Biochemist: This site poses a chemical problem: covering a long, oily helical surface while accommodating the charges scattered along it. The target is the bacterial XACb0070 ribbon-helix-helix domain-containing protein.

Target sequence: MPDPTKTRWTLTVSKETDVALRSFLAQRGLKKGDLSLFVEEAVKWRILDQTINEARAQFADLPVEMMQALVDEASEAVKSELRQALSESRTLDH

Starting 90-residue minibinder: SLARRMIENVEVVAEQLFKISKEQSAEEVKEALLELKKQVPPSRAEEAGEIIEEILEAMGEGNDEKTFKNVLRFVILLIFSSEEAAKANQ

Predicted structure:
Amino acid sequence: MPDPTKTRWTLTVSKETDVALRSFLAQRGLKKGDLSLFVEEAVKWRILDQTINEARAQFADLPVEMMQALVDEASEAVKSELRQALSESRTLDH
Amino acid sequence: SLARRMIENVEVVAEQLFKISKEQSAEEVKEALLELKKQVPPSRAEEAGEIIEEILEAMGEGNDEKTFKNVLRFVILLIFSSEEAAKANQ
């Protein structure tokens, strides 16, 4: 029975890329079943990288001082929330 | 507003990065975070490195909330830090 959380891809890649990838996996002792896992992980990181670059491009024209102030303010706000959550987790973690 | 849109973009990226951190090994996540750190300007690189260590520590503890919040901190640096901002403060 097919796994409903997965799908199959059919891909064509250069022979050079295929050899490089298989050599890379073999050097680390990874088997053929690990090819799909490696590819899926690489694609997820590639998508994330492009998402980050698109977000940076949206804000590239903002004034430099505003960007720095927002980075510092947002970072401090997140650190404050993290300290509060750790305190609450200690009381709620049963 | 502009600030709200900025925060929402950070959260979208942070959610994606957090999901990947749950699905991949700590070694693979560490390697990827160090590669992303190269996009952070040198003036903020030490801060980025400290946040990476906190992400990895929280992952090892299995503390999802701590992991996600430290991922948020890292993503803020990735998206909004720039070399021009660092130079302007000199």
């Amino acid at each position: 029975m097919p796994d409903p959380t997965k799908t199959r891809w059919t891909l064509t890649v250069s022979k050079e890329t295929d050899v490089a990838l298989r050599s890379f996996l073999a050097q680390r002792g990874l088997k053929k079943g690990d090819l799909s896992l490696f590819v899926e992980e690489a694609v997820k990181w590639r998508i994330l990288d492009q998402t980050i670059n698109e977000a940076r491009a949206q804000f590239a024209d903002l004034p430099v001082e505003m960007m720095q102030a927002l980075v510092d303010e947002a970072s401090e706000a997140v650190k404050s929330e993290l300290r509060q959550a750790l305190s609450e987790s200690r009381t709620l973690d049963h | 507003s502009l600030a709200r849109r900025m925060i929402e973009n950070v959260e979208v990226v942070a959610e994606q990065l957090f999901k990947i951190s749950k699905e991949q090994s700590a070694e693979e996540v560490k390697e990827a975070l160090l590669e992303l750190k190269k996009q952070v300007p040198p003036s903020r690189a030490e801060e980025a490195g400290e946040i990476i260590e906190e992400i990895l520590e929280a992952m090892g503890e299995g503390n999802d909330e701590k992991t996600f919040k430290n991922v948020l901190r890292f993503v803020i640096l990735l998206i909004f830090s720039s070399e021009e901002a660092a130079k302007a403060n000199q």

Structural biologist: Every structure here, and every gain, loss or neutral effect, is computed rather than measured.

Biochemist: Binder Arg44, in a loop, forms a salt bridge with target Asp72. Does R44G at least match the start, our first baseline?

Structural biologist: No, its predicted binding falls short. The variant cannot be placed reliably, so losing the charge pair is only a plausible cause. Arg44 stays.

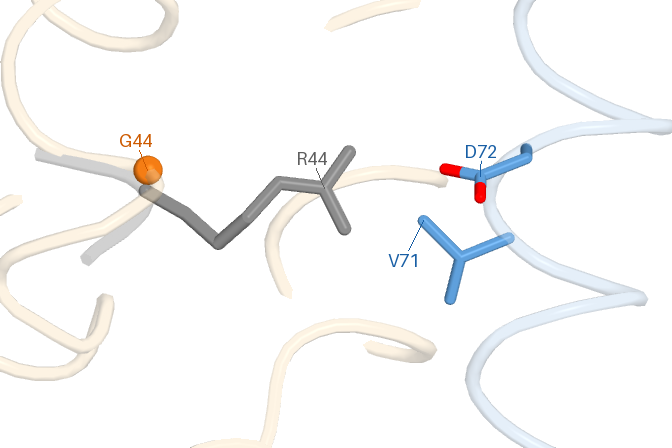
R44G overlaid on the earlier pose, with the old side chain gray, the new residue orange and target Val71 and Asp72 blue. Dashes in these pictures mark polar contacts in a single prediction; the text counts only contacts that most of the models share.

Biochemist: Lys69, in binder helix 4, pairs with target Glu81 and touches Leu82. Does K69L damage binding?

Structural biologist: It doesn't; predicted binding improves greatly. Leucine lies against target Val78, Glu81 and Leu82, suggesting that covering this largely nonpolar patch outweighs the salt bridge. K69L enters the baseline.

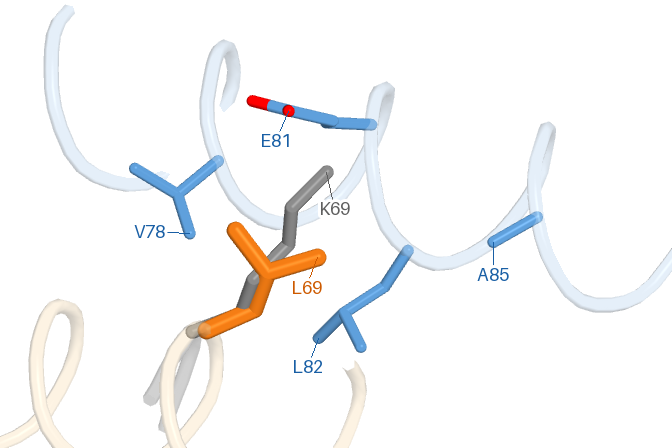
K69L beside target Val78, Glu81, Leu82 and Ala85.

Biochemist: Ile76, on the same helix, meets target Val71 and Ala74. Is binding worse or better with I76L?

Structural biologist: Far worse in the model, so Ile76 stays. The binder shifts, and leucine meets target Ile52 instead. Moving the side chain's branch point probably spoils a close fit.

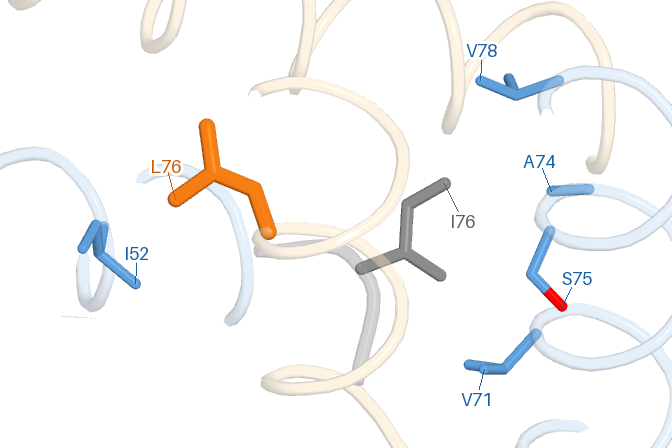
I76L with target Ile52, Val71, Ala74 and Val78.

Biochemist: Phe80, ending binder helix 4, contacts target Phe59 and Met67. How does F80G compare with the baseline?

Structural biologist: It is predicted to bind better and is carried forward. Glycine only grazes target Met67 and Val71, while binder Leu2 gains target Leu62 and binder Leu17 gains target Leu48. Removing the ring may let the helices settle more comfortably.

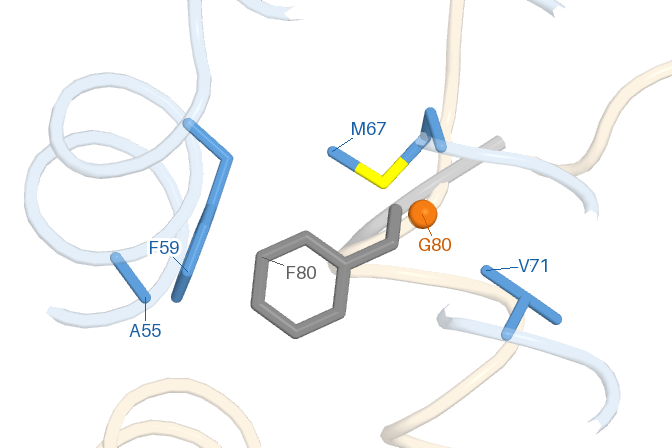
F80G near target Ala55, Phe59, Met67 and Val71.

Biochemist: Glu23, in binder helix 1, makes a salt bridge to target Lys44. What is expected of E23K?

Structural biologist: Likely comparable binding, so the baseline stands. Two lysines now sit close together without evident cost, perhaps because water screens their charges.

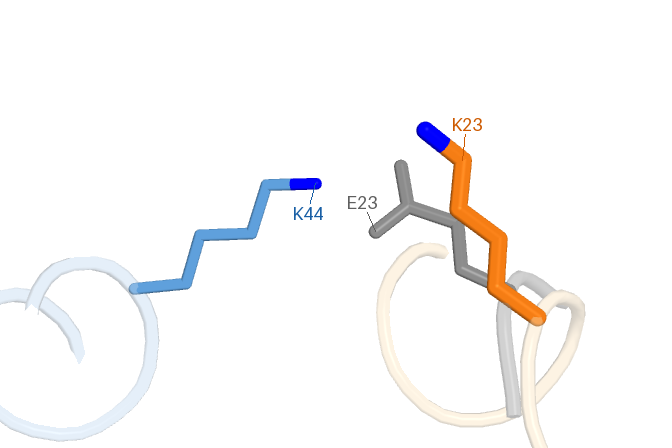
E23K beside target Lys44.

Biochemist: Binder Ile20, in helix 1, rests on target Lys44, Trp45 and Leu48, while binder Gly80 skims target Met67 and Val71. Does I20E/G80E hold up to the baseline?

Structural biologist: No, it is predicted to fall far short and is dropped. Glu20 keeps target Lys44 and Trp45 but loses Leu48, and Glu80 meets target Met67. Carboxylates against nonpolar groups are probably costly, though neither change can be blamed separately.

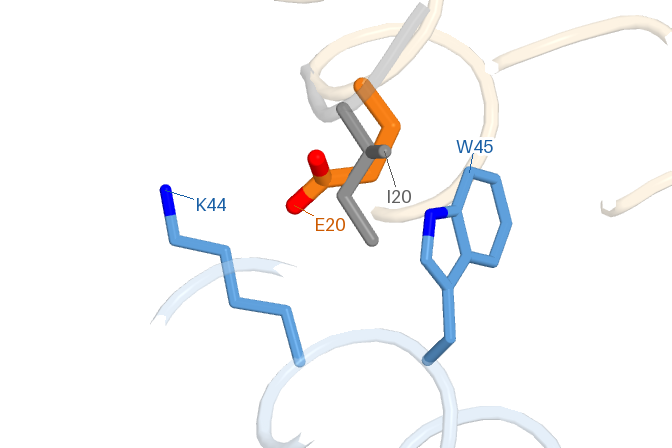
I20E near target Lys44 and Trp45, with the old binder overlaid on the new pose.

Biochemist: Binder Val13, in helix 1, touches target Thr51 and Ile52; binder Ile79, in helix 4, touches target Ala55, Arg56 and Phe59. Does V13I/I79L hurt?

Structural biologist: It doesn't; modelled binding is stable. Ile13 keeps the same partners, while Leu79 makes only glancing contacts. Small gains and losses elsewhere may cancel out. Neither change is kept.

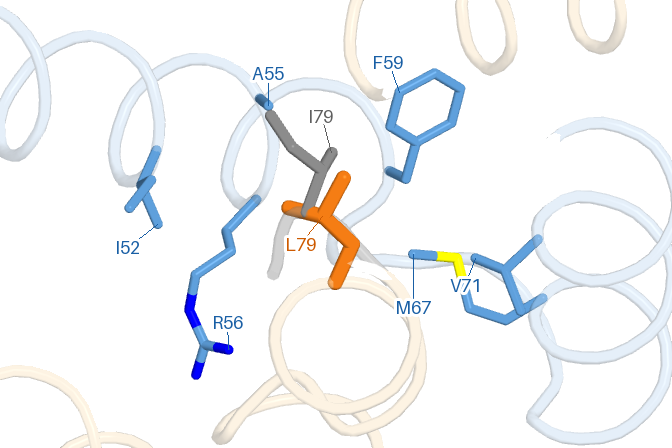
I79L among target Ile52, Ala55, Arg56, Phe59, Met67 and Val71.

Biochemist: Binder Ile76 now contacts target Val71, Ala74 and Val78. Is I76V worse or better?

Structural biologist: Neither, by prediction, and isoleucine remains. Valine sits against target Val71 and Ser75. Like isoleucine, it branches at the beta carbon, which may explain why it fits where leucine does not.

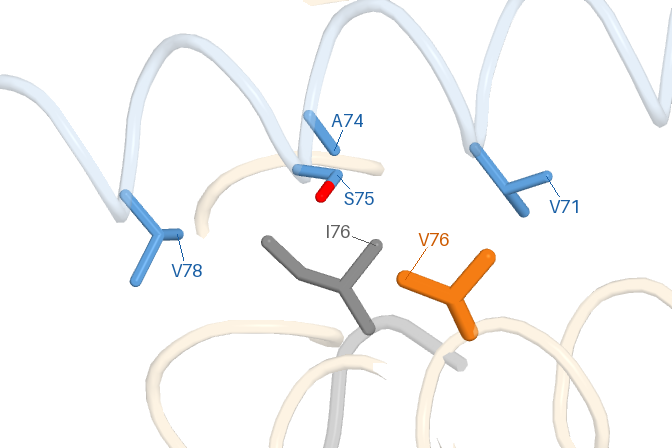
I76V against target Val71, Ala74, Ser75 and Val78.

Biochemist: Gln24, in a binder loop, leans on target Glu41. Following Q24K, how does the binder compare?

Structural biologist: It is expected to bind comparably, so Gln24 stays. Lysine forms a salt bridge with target Glu41, but the attraction may only repay the cost of displacing water.

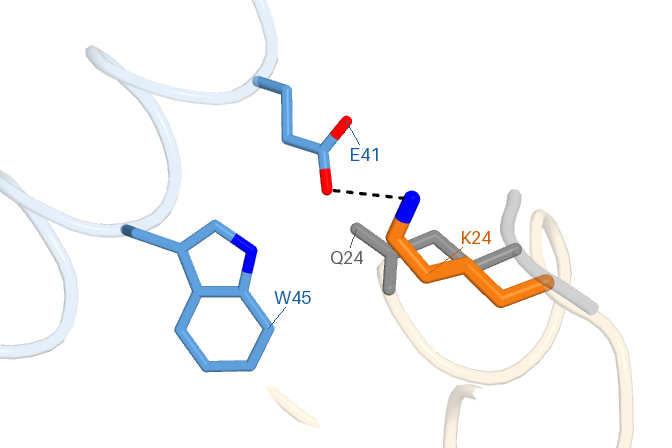
Q24K beside target Glu41 and Trp45.

Biochemist: Gln16, in binder helix 1, hydrogen-bonds to target Thr51. What is the expected outcome of Q16I?

Structural biologist: Likely similar to the baseline, which stands. Isoleucine contacts target Leu48 and Thr51, apparently trading a hydrogen bond for packing of similar worth.

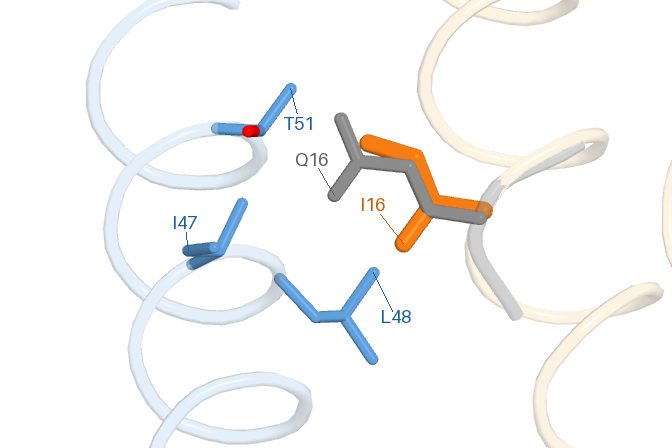
Q16I near target Ile47, Leu48 and Thr51.

Biochemist: Binder Ile7, in helix 1, touches target Ala74, and binder Leu72, in helix 4, touches target Val78. I need something as good as the baseline. Does I7M/L72K clear that bar?

Structural biologist: Yes, it surpasses it in predicted binding, and both changes are kept. Each residue retains its partner, so the contacts don't explain the gain, and neither change can take the credit alone.

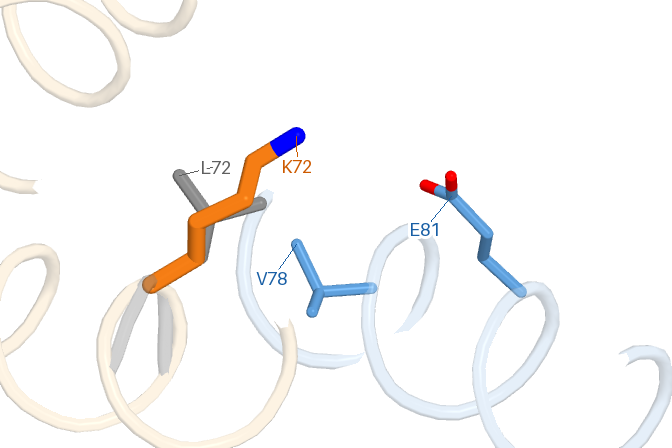
L72K beside target Val78 and Glu81.

Biochemist: Binder Asn9, in helix 1, meets target Ala55 and Phe59; binder Glu83, in helix 5, has no lasting target contact. Does N9A/E83P damage binding?

Structural biologist: No, computed binding holds steady, and the baseline is unchanged. Ala9 retains target Phe59, and Pro83 has no steady partner. Asparagine's amide seems dispensable here.

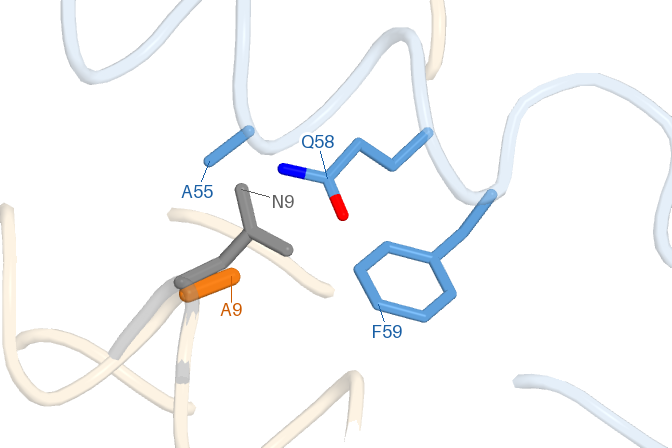
N9A near target Ala55, Gln58 and Phe59.

Biochemist: Binder Ala3, in helix 1, brushes target Leu70 and Glu73; binder Glu84, in helix 5, lacks a consistent contact. Is A3L/E84K worse or better?

Structural biologist: Neither; predicted binding is about the same, and the pair is left out. Leu3 settles against target Leu70, Glu73 and Ala74, while Lys84 stays unengaged. Extra packing near this helix end apparently adds little.

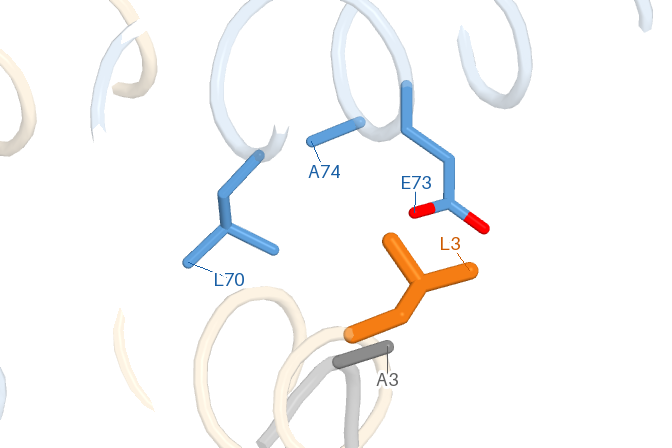
A3L against target Leu70, Glu73 and Ala74.

Biochemist: Back to binder Ile76, on target Val71, Ala74 and Val78. How does I76W compare with the baseline?

Structural biologist: It is predicted to bind far worse and is discarded. Tryptophan still reaches target Val71 and Ala74, but binder Leu2 and Met6 lose target Leu70, and binder Met7 loses target Ala74. The bulky ring probably pries helix 1 away.

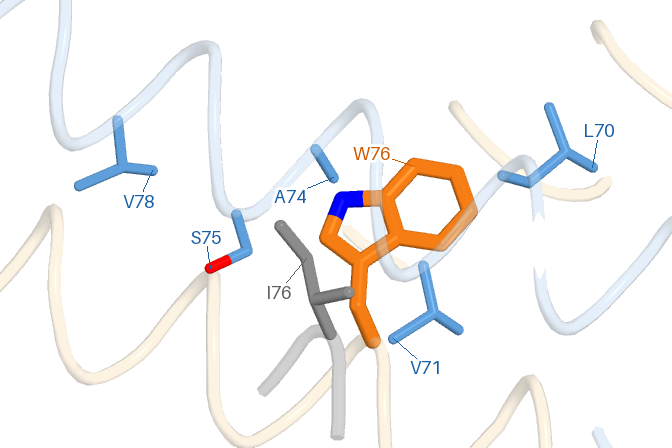
I76W among target Leu70, Val71, Ala74, Ser75 and Val78.

Biochemist: Glu65, in binder helix 4, touches target Ala85. What should we expect from E65F?

Structural biologist: Probably comparable binding, so Glu65 remains. Phenylalanine also reaches only target Ala85, which presumably offers a ring little surface.

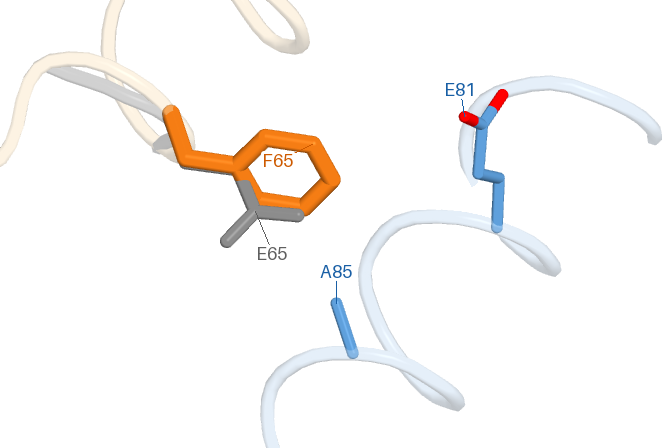
E65F near target Glu81 and Ala85.

Biochemist: Lys87, in binder helix 5, makes no persistent target contact. Is K87R at least as good as the baseline?

Structural biologist: Yes, it matches it in the prediction, without replacing it. Arginine keeps the charge and likewise finds no steady partner.

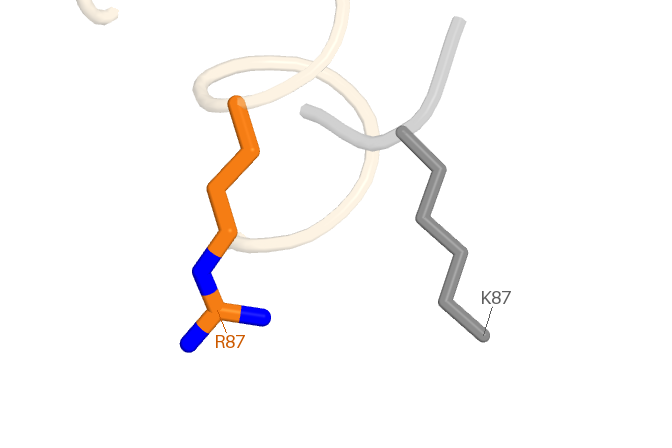
K87R with the old binder overlaid on the new pose and no target residue near enough to draw.

Biochemist: Which design is best overall?

Structural biologist: The one carrying I7M/K69L/L72K/F80G. It is predicted to bind far better than the start, with a confidently modelled interface.

Its sequence: SLARRMMENVEVVAEQLFKISKEQSAEEVKEALLELKKQVPPSRAEEAGEIIEEILEAMGEGNDEKTFLNVKRFVILLIGSSEEAAKANQ

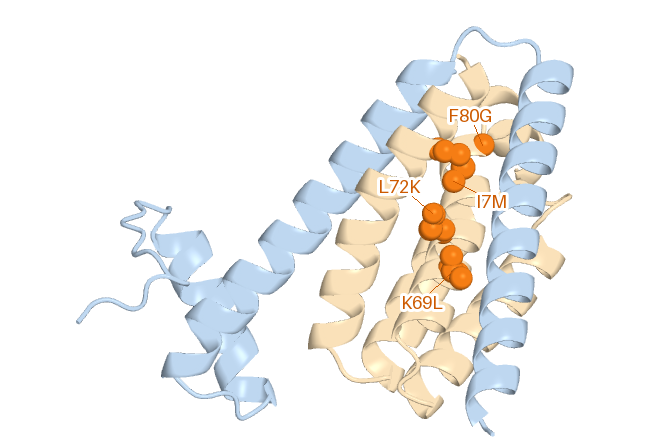
The whole final complex, with the target pale blue, the binder pale orange and side chains that differ from the start as orange spheres.

Biochemist: So what does this target want from a binder?

Structural biologist: The predictions favor two helices with closely fitted, mostly nonpolar faces. On binder helix 1, Leu2 and Met6 cover target Phe59 and Leu70, while binder Val13, Leu17 and Ile20 follow the target from Lys44 to Ile52. On helix 4, they favor leucine at 69 for target Val78 and Leu82, beta-branched isoleucine or valine at 76, and glycine over phenylalanine at 80. Binder Met7 and Lys72 are favored as a pair.

Among polar contacts, keeping binder Arg44 opposite target Asp72 looks prudent, whereas charge pairs at binder positions 23 and 24 make little predicted difference. So does extra hydrophobic bulk at 3 or 65. The changes to avoid are leucine or tryptophan at 76, glycine at 44, and glutamates together at 20 and 80, where they face oily target surface.